# Nanobody edits against an AraC family regulator

The target was an AraC family transcriptional regulator from Phytoactinopolyspora, possibly one domain of it.

Target: MLDDAIGPDGQPVPDLELDLDVPDYVEHALRIIHKNPTEVISTAQLAQQVSIGERSLQLRFKRHLGVTPMAYVRAVRLDRIREILIDSRPGHGPTLDRISREWGFNHYGHFAAEYRNRFGERPNETLRRRPDATAT

Starting nanobody, numbered sequentially: EVQLQESGGGLVQAGGSLRLSCAASGSISGAILVGWYRQAPGKQREVVAVIINGGMINYVDSVKGRFTISRDNAKNTVYLQMNSLKPEDTAVYYCNVRVFRGSITNEWGKGTLVTVSS

Predicted structure:
């Protein structure tokens, strides 16, 4: 009965380990994910790469990062898509449908919802904010 | 590397309110964690409120229902609304951003003092 914290969406939050001391295998997993997020396809694969059990990796990601390993991978993929969309030139960027699939999102509607949940705007809204190429 | 600057601290009577702000020099939308910590005189620094990567928010029990953490990604700013303040809330409040850039690092603000008089 010691953790009754509720998130803004009404979901219980995990117990927070607020110490900055993250196990080395978690940091190693983060390096793997950030290097090639599209090549991380399962928690089991990631756990094997850092020489730990899948359940242990799940528990540590929830404790230190508040999400599952694959949820974290998807978040990194969304961050990379956003960087591409911000840098896109008018009329020359990839279609949103194509870029979402290239980064491992199988259904555009789900991708767009996840994107909005993370960034507070839809993917096409990010495209409309891109810098003017002739800024003066 | 993100630099953080807190503001909004001060002296307030018990039962009062303050709103703390933490301005970041760069984007915080991809941070692993953003949050507020505090350190009372003679005590260890403790968590107050955090927003975790998935959007989950956690509060230390002593502030639940009184404090609200939020952020504005367009302004790269994190807020702490503190209502119904008590003398035991007196502390230096620190903004914290946990980021991954080759390793996990914590960026800390310099702190803002909150004093709650009885």

All structures and outcomes were computed by structure prediction, and none was measured experimentally.

## Arg98 to Ser

CDR3 Arg98 hydrogen-bonded to the backbone of target Asp19. Introducing Ser lowered predicted binding. No reliable pose emerged; Ser was probably too short to reach that backbone.

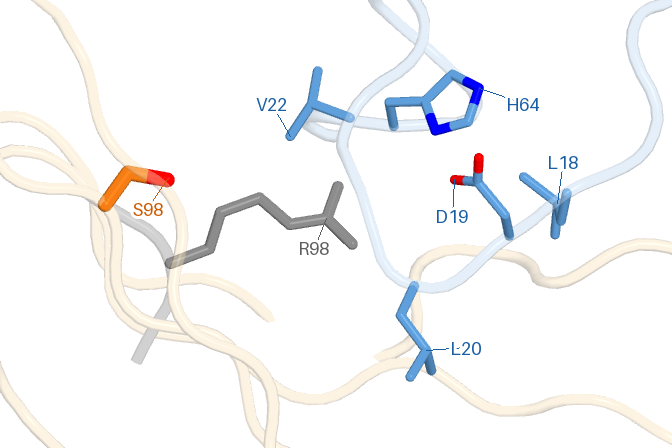
Arg98 to Ser near target Asp19 and Leu20, with the old side chain gray, the new one orange and target residues blue. These views use one predicted model apiece and draw its polar contacts as dashes; only those that persist from model to model count as bonds in the text.

## Gly54 to Phe, Asn106 to Thr

CDR2 Gly54 grazed target Val67, and CDR3 Asn106 packed against target Leu20. With both edits present, the modelled hold stayed about the same. Phe54 only brushed target Arg118 and Thr106 made no steady contact, while binder Asn53 gained packing on target Val67.

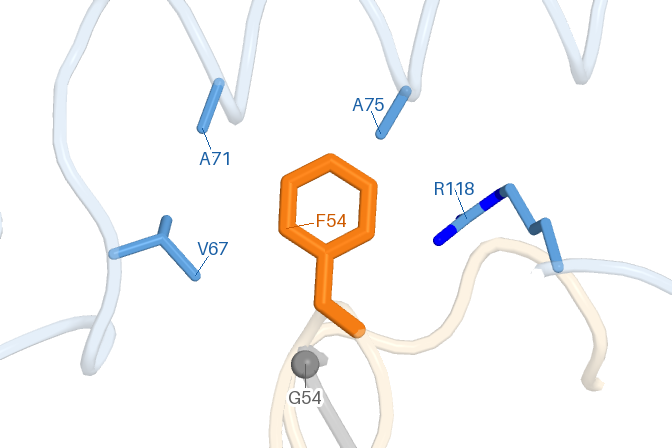
Gly54 to Phe near target Val67 and Arg118.

## Ile32 to Val, Ile57 to Leu, Ile104 to Ala

CDR1 Ile32 packed against target Leu65, and CDR2 Ile57 had no steady contact. CDR3 Ile104 lay against target Val22 and Leu30, its backbone hydrogen-bonded to target Glu27. The edits impaired predicted binding and left the pose uncertain. Shrinking two nonpolar contact residues was a plausible cause, though neither was tested alone.

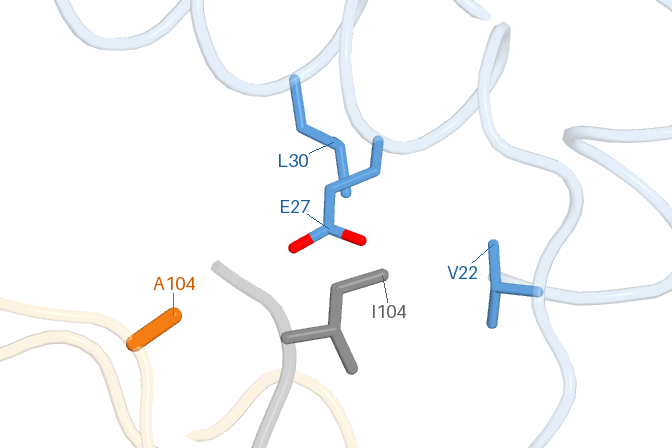
Ile104 to Ala, overlaid on the earlier pose, near target Val22, Glu27 and Leu30.

## Gly102 to Trp

CDR3 Gly102 lightly touched target Glu27 and Arg31. The Trp variant was predicted to bind less tightly than the running best. It could not be placed confidently, perhaps because the loop needed glycine's backbone freedom.

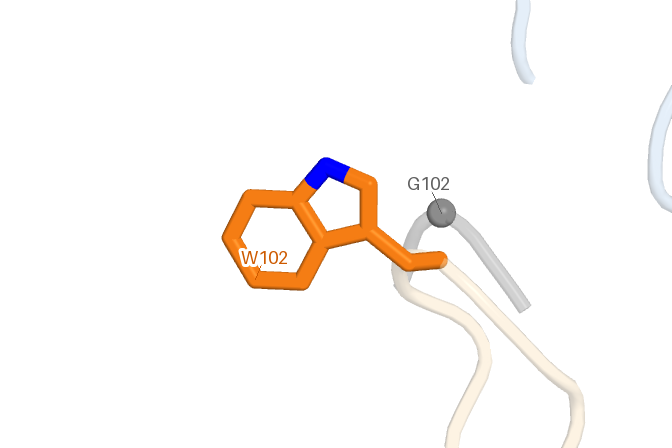
Gly102 to Trp, with no target residue close enough to draw.

## Asn53 to Leu, Ser103 to Gly, Asn106 to Ser

CDR2 Asn53 hydrogen-bonded to target Arg118, CDR3 Ser103 grazed target Glu27, and Asn106 packed on target Leu20. Once the edits were in, computed affinity was essentially unchanged. In a shifted pose, Leu53 packed on target Tyr72 and Gly103 still grazed Glu27. Ser106 lost contact and binder Arg98 lost its hydrogen bond, so gains and losses may have cancelled.

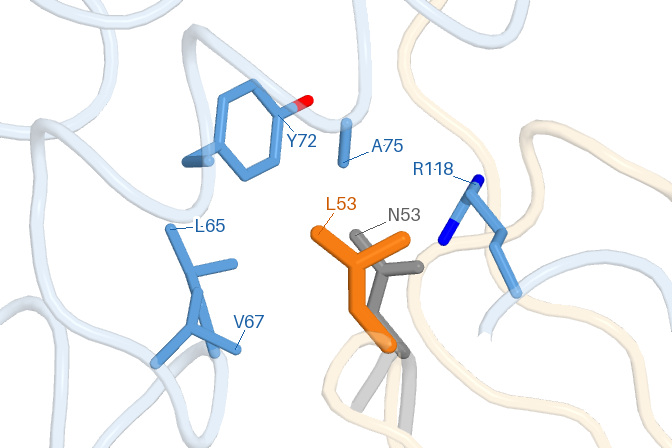
Asn53 to Leu near target Val67, Tyr72 and Arg118.

## Gly54 to Asn

Gly54 made only marginal contact with target Val67. Introducing Asn raised predicted binding, and the edit was carried forward. Asn54 packed on Val67 and the pose shifted: the binder's Asn53 backbone bonded to target Arg118 and its Asn58 met target Leu16, while its Asn106 stopped packing on target Leu20. A modest side chain may have seated CDR2 better.

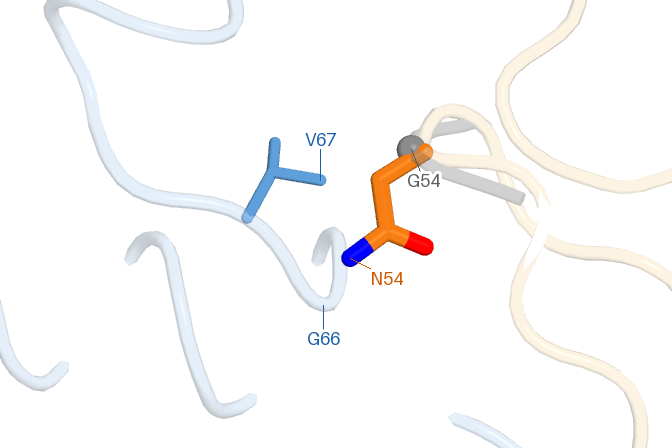
Gly54 to Asn near target Gly66 and Val67.

## Asn53 to Tyr, Ile57 to Leu, Phe100 to Met

The Asn53 backbone bonded to target Arg118, Ile57 brushed target Val13, and CDR3 Phe100 packed on target Leu30, Arg31 and His34. With these edits, the modelled hold loosened greatly. No dependable pose remained. Crowding by Tyr53 or loss of the ring at 100 could have been responsible.

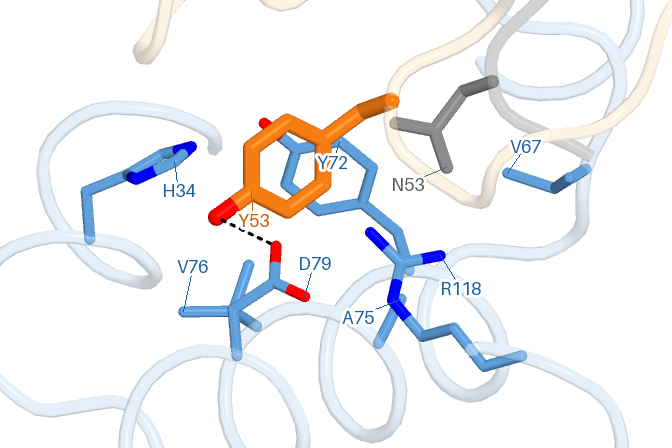
Asn53 to Tyr near target Tyr72, Ala75 and Arg118.

## Leu33 to Asn

CDR1 Leu33 had no steady target contact. The edit hardly moved predicted binding and was not kept. Asn33 hydrogen-bonded to the backbone of target Leu65, but binder Asn58 lost its packing on target Val13, possibly offsetting the gain.

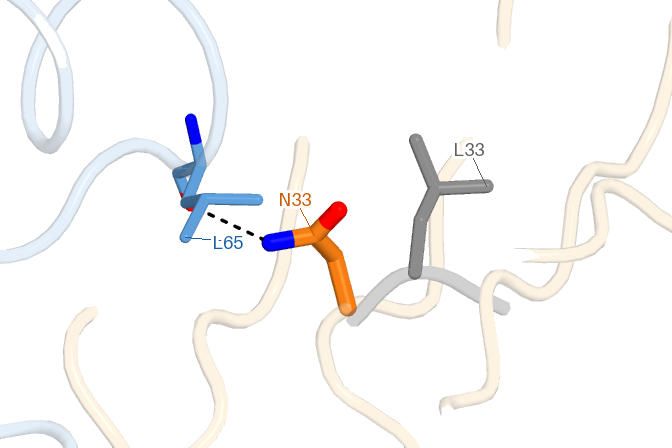
Leu33 to Asn near target Leu65.

## Asn58 to Phe

CDR2 Asn58 lay against target Val13 and Leu16. The Phe variant was predicted to bind about as tightly as the running best. Phe58 retained only Val13. In a shifted pose, the binder's framework Tyr37 and Arg45 packed on target Leu18, and Tyr37 bonded to the Leu16 backbone. The target loop apparently traded one set of contacts for another.

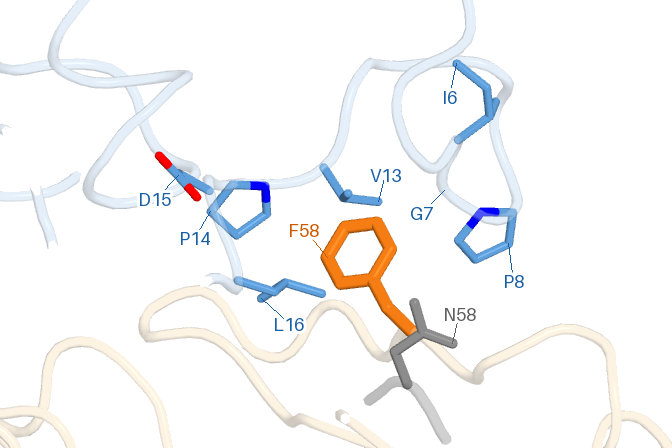
Asn58 to Phe near target Val13 and Leu16.

## Asn54 to Tyr, Arg98 to Asp, Asn106 to Phe

Asn54 packed on target Val67 and Arg98 on target Leu20, which Asn106 just touched. Once the edits were in, computed affinity was far lower. The pose was unresolved. Asp98 may have been repelled by the target's acidic loop, although the other edits could have contributed.

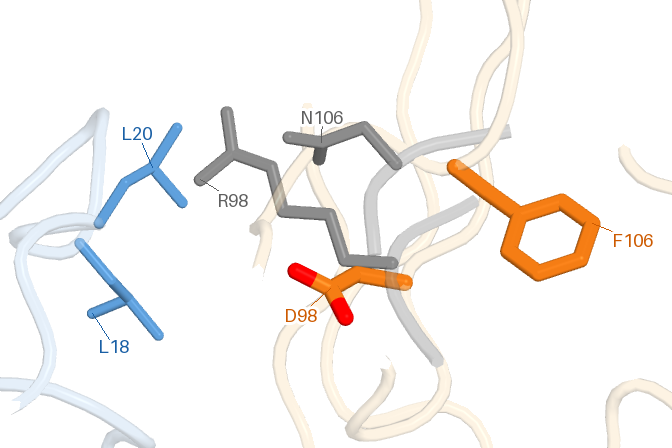
Arg98 to Asp and Asn106 to Phe, overlaid on the earlier pose, near target Leu18 and Leu20.

## Ser29 to Ala, Asn53 to Leu

CDR1 Ser29 packed on target Phe119, and both it and Asn53 made backbone hydrogen bonds to target Arg118. Introducing the pair raised predicted binding, and both were kept. Ala29 made only light contacts, whereas Leu53 retained its backbone bond and packed on target Val67, Tyr72 and Ala75. The backbones of binder Gly30 and Ala31 also bonded to Arg118, and binder Asn106 regained target Leu20. Leucine probably suited this nonpolar patch, but its share was not isolated.

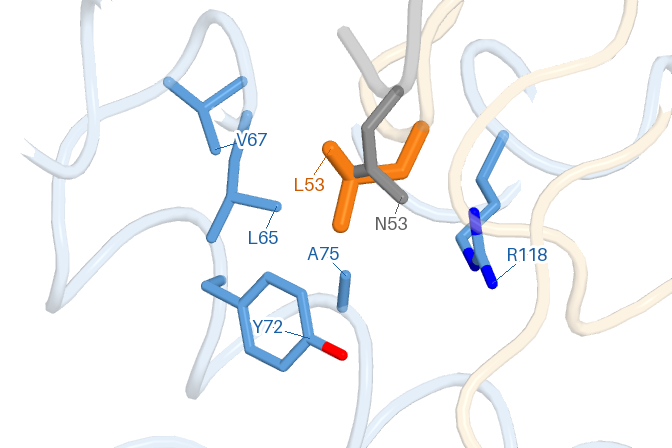
Asn53 to Leu near target Val67, Tyr72, Ala75 and Arg118.

## Val50 to Ile

CDR2 Val50 had no persistent target contact. With Ile present, the modelled hold tightened, giving a new running best. Ile50 packed on target Pro14 and Leu16, its extra carbon probably bridging a gap to these nonpolar residues.

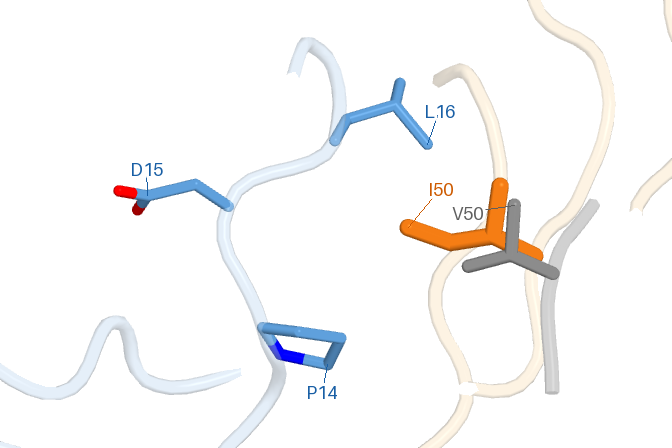
Val50 to Ile near target Pro14 and Leu16.

## Ile52 to Leu

CDR2 Ile52 packed on target Pro14 and Gly66. The edit severely impaired predicted binding. Leu52 only skimmed target Leu18, Leu65 and Gly66. Binder Gly30 and Ala31 lost their bonds to target Arg118, and binder Ile50 left Pro14. In this sequence context, the altered branching may have unseated neighboring loops.

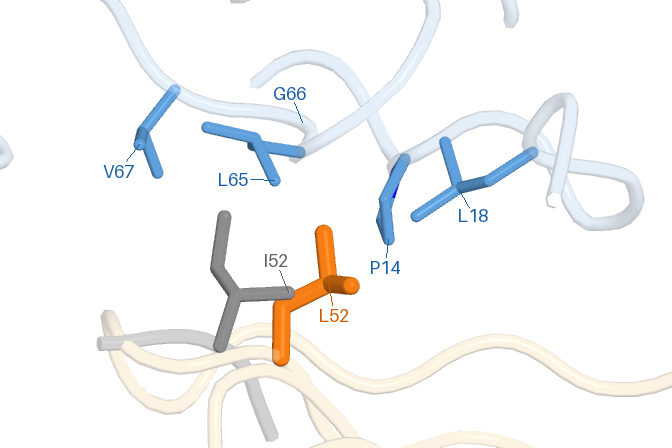
Ile52 to Leu near target Pro14, Leu65 and Gly66.

## Leu33 to Asn, Ile52 to Leu, Val99 to Gln

Leu33 grazed target Leu18, Ile52 packed on target Pro14 and Gly66, and CDR3 Val99 had no steady contact. The variant was predicted to bind more tightly than the running best, and all three edits were carried forward.

Leu52 packed on Gly66, Asn33 still grazed Leu18, and Gln99 made no steady contact. Binder Val47, Ile50 and Ile104 gained packing on target Glu17, Leu18 and Glu27, respectively, while binder Ala29, Ile50 and Asn54 lost it on target Phe119, Pro14 and Val67. These contacts did not explain the gain. Because Leu52 alone had fared badly, its effect seemed to depend on the accompanying edits.

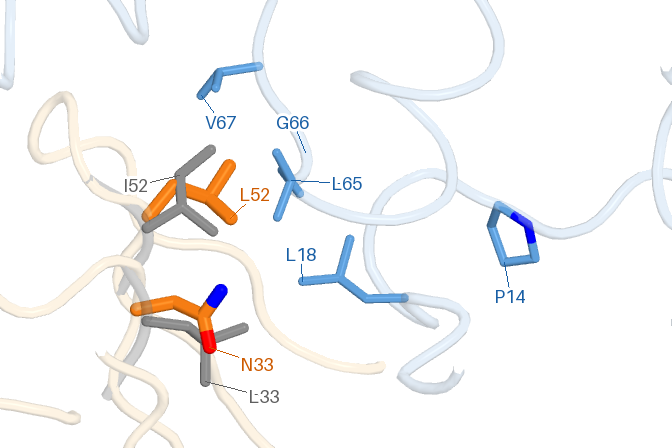
Ile52 to Leu and Leu33 to Asn near target Leu18, Leu65 and Gly66.

## Asn33 to Tyr

Asn33 lightly contacted target Leu18. Once Tyr was in the sequence, computed affinity was lower. Tyr33 packed on Leu18, and binder Arg71 and Arg98 bonded to the backbones of target Arg118 and Leu20. However, binder Ile50 lost Leu18 and binder Trp108 lost Leu20, suggesting that the ring displaced better packing.

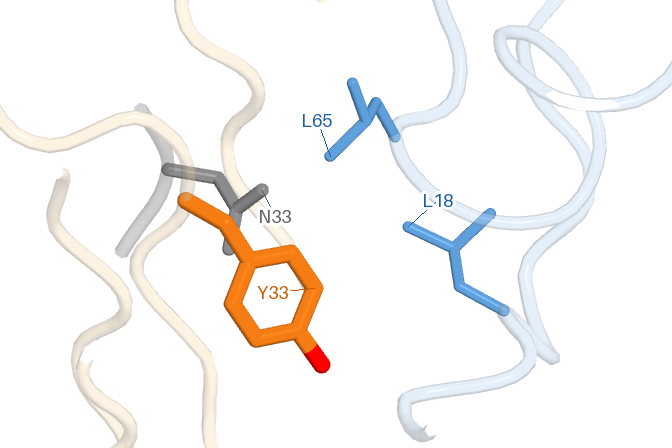
Asn33 to Tyr near target Leu18 and Leu65.

## Asn33 to Thr, Phe100 to Tyr, Ser103 to Gly

Asn33 brushed target Leu18, Phe100 packed on target Leu30, Arg31 and His34, and Ser103 grazed target Glu27. Introducing the edits left predicted binding about level, and they were not kept. Tyr100 and Gly103 preserved the earlier contacts, and Thr33 skimmed target Leu18 and Leu65. Either aromatic ring apparently suited position 100.

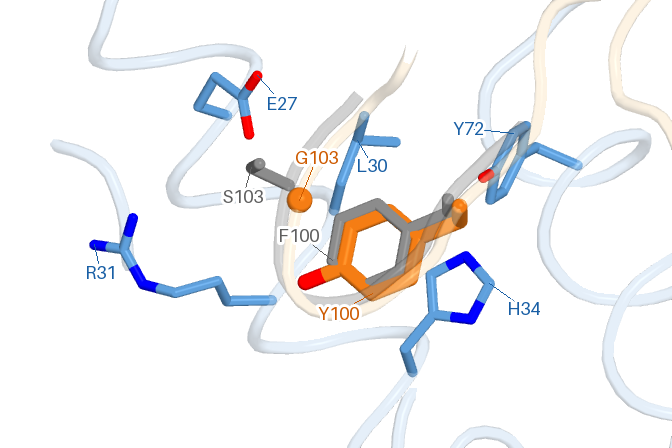
Phe100 to Tyr and Ser103 to Gly near target Glu27, Leu30, Arg31 and His34.

## Arg98 to Phe

Arg98 packed on target Leu20 and hydrogen-bonded to the backbone of target His64. With Phe present, the modelled hold loosened. Phe98 packed on target Leu20 and Val22, and binder Ile32 gained target Leu65, but the hydrogen bond vanished and binder Trp108 lost Leu20. Arginine's combination of reach and hydrogen bonding was probably what mattered.

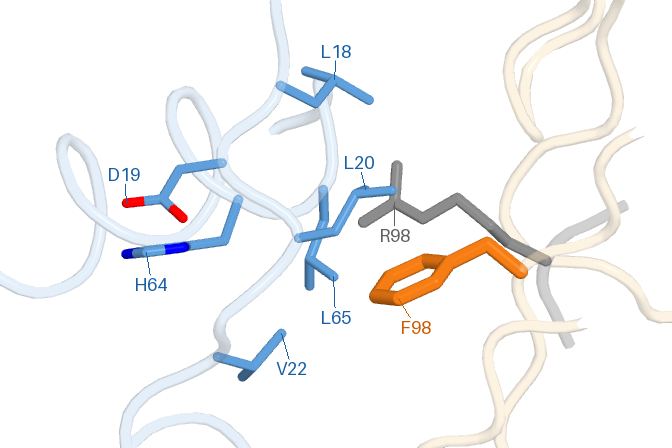
Arg98 to Phe near target Leu20, Val22 and His64.

## Final design and the target's preferences

The best design carried Ser29 to Ala, Leu33 to Asn, Val50 to Ile, Ile52 to Leu, Asn53 to Leu, Gly54 to Asn and Val99 to Gln. It was predicted to bind far better than the starting nanobody, with a confidently modelled interface.

Final sequence: EVQLQESGGGLVQAGGSLRLSCAASGSIAGAINVGWYRQAPGKQREVVAIILLNGMINYVDSVKGRFTISRDNAKNTVYLQMNSLKPEDTAVYYCNVRQFRGSITNEWGKGTLVTVSS

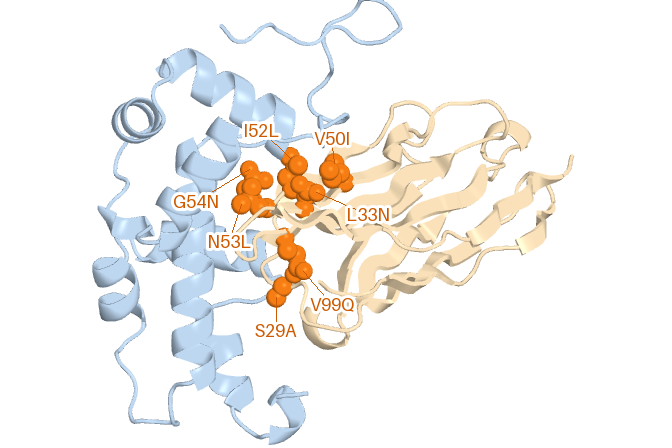
The final complex, with the target pale blue, the binder pale orange and side chains differing from the start as orange spheres.

The predictions favored nonpolar packing at three sites. Binder Leu53 covered target Val67, Tyr72 and Ala75. An aromatic residue at binder position 100, together with Ile104, covered the target helix from Glu27 to His34. Binder Val47, Ile50, Val60 and Trp108 met the target loop from Leu16 to Leu20.

The favored polar contacts involved backbone: binder residues 30, 31 and 53 bonded to target Arg118, and binder Arg98 to the target His64 backbone. Modest side chains suited binder positions 33 and 54, with Asn preferred over Gly at 54. The predictions disfavored replacing Arg98, placing Tyr at 33 or Trp at 102, and introducing Leu52 without its accompanying edits.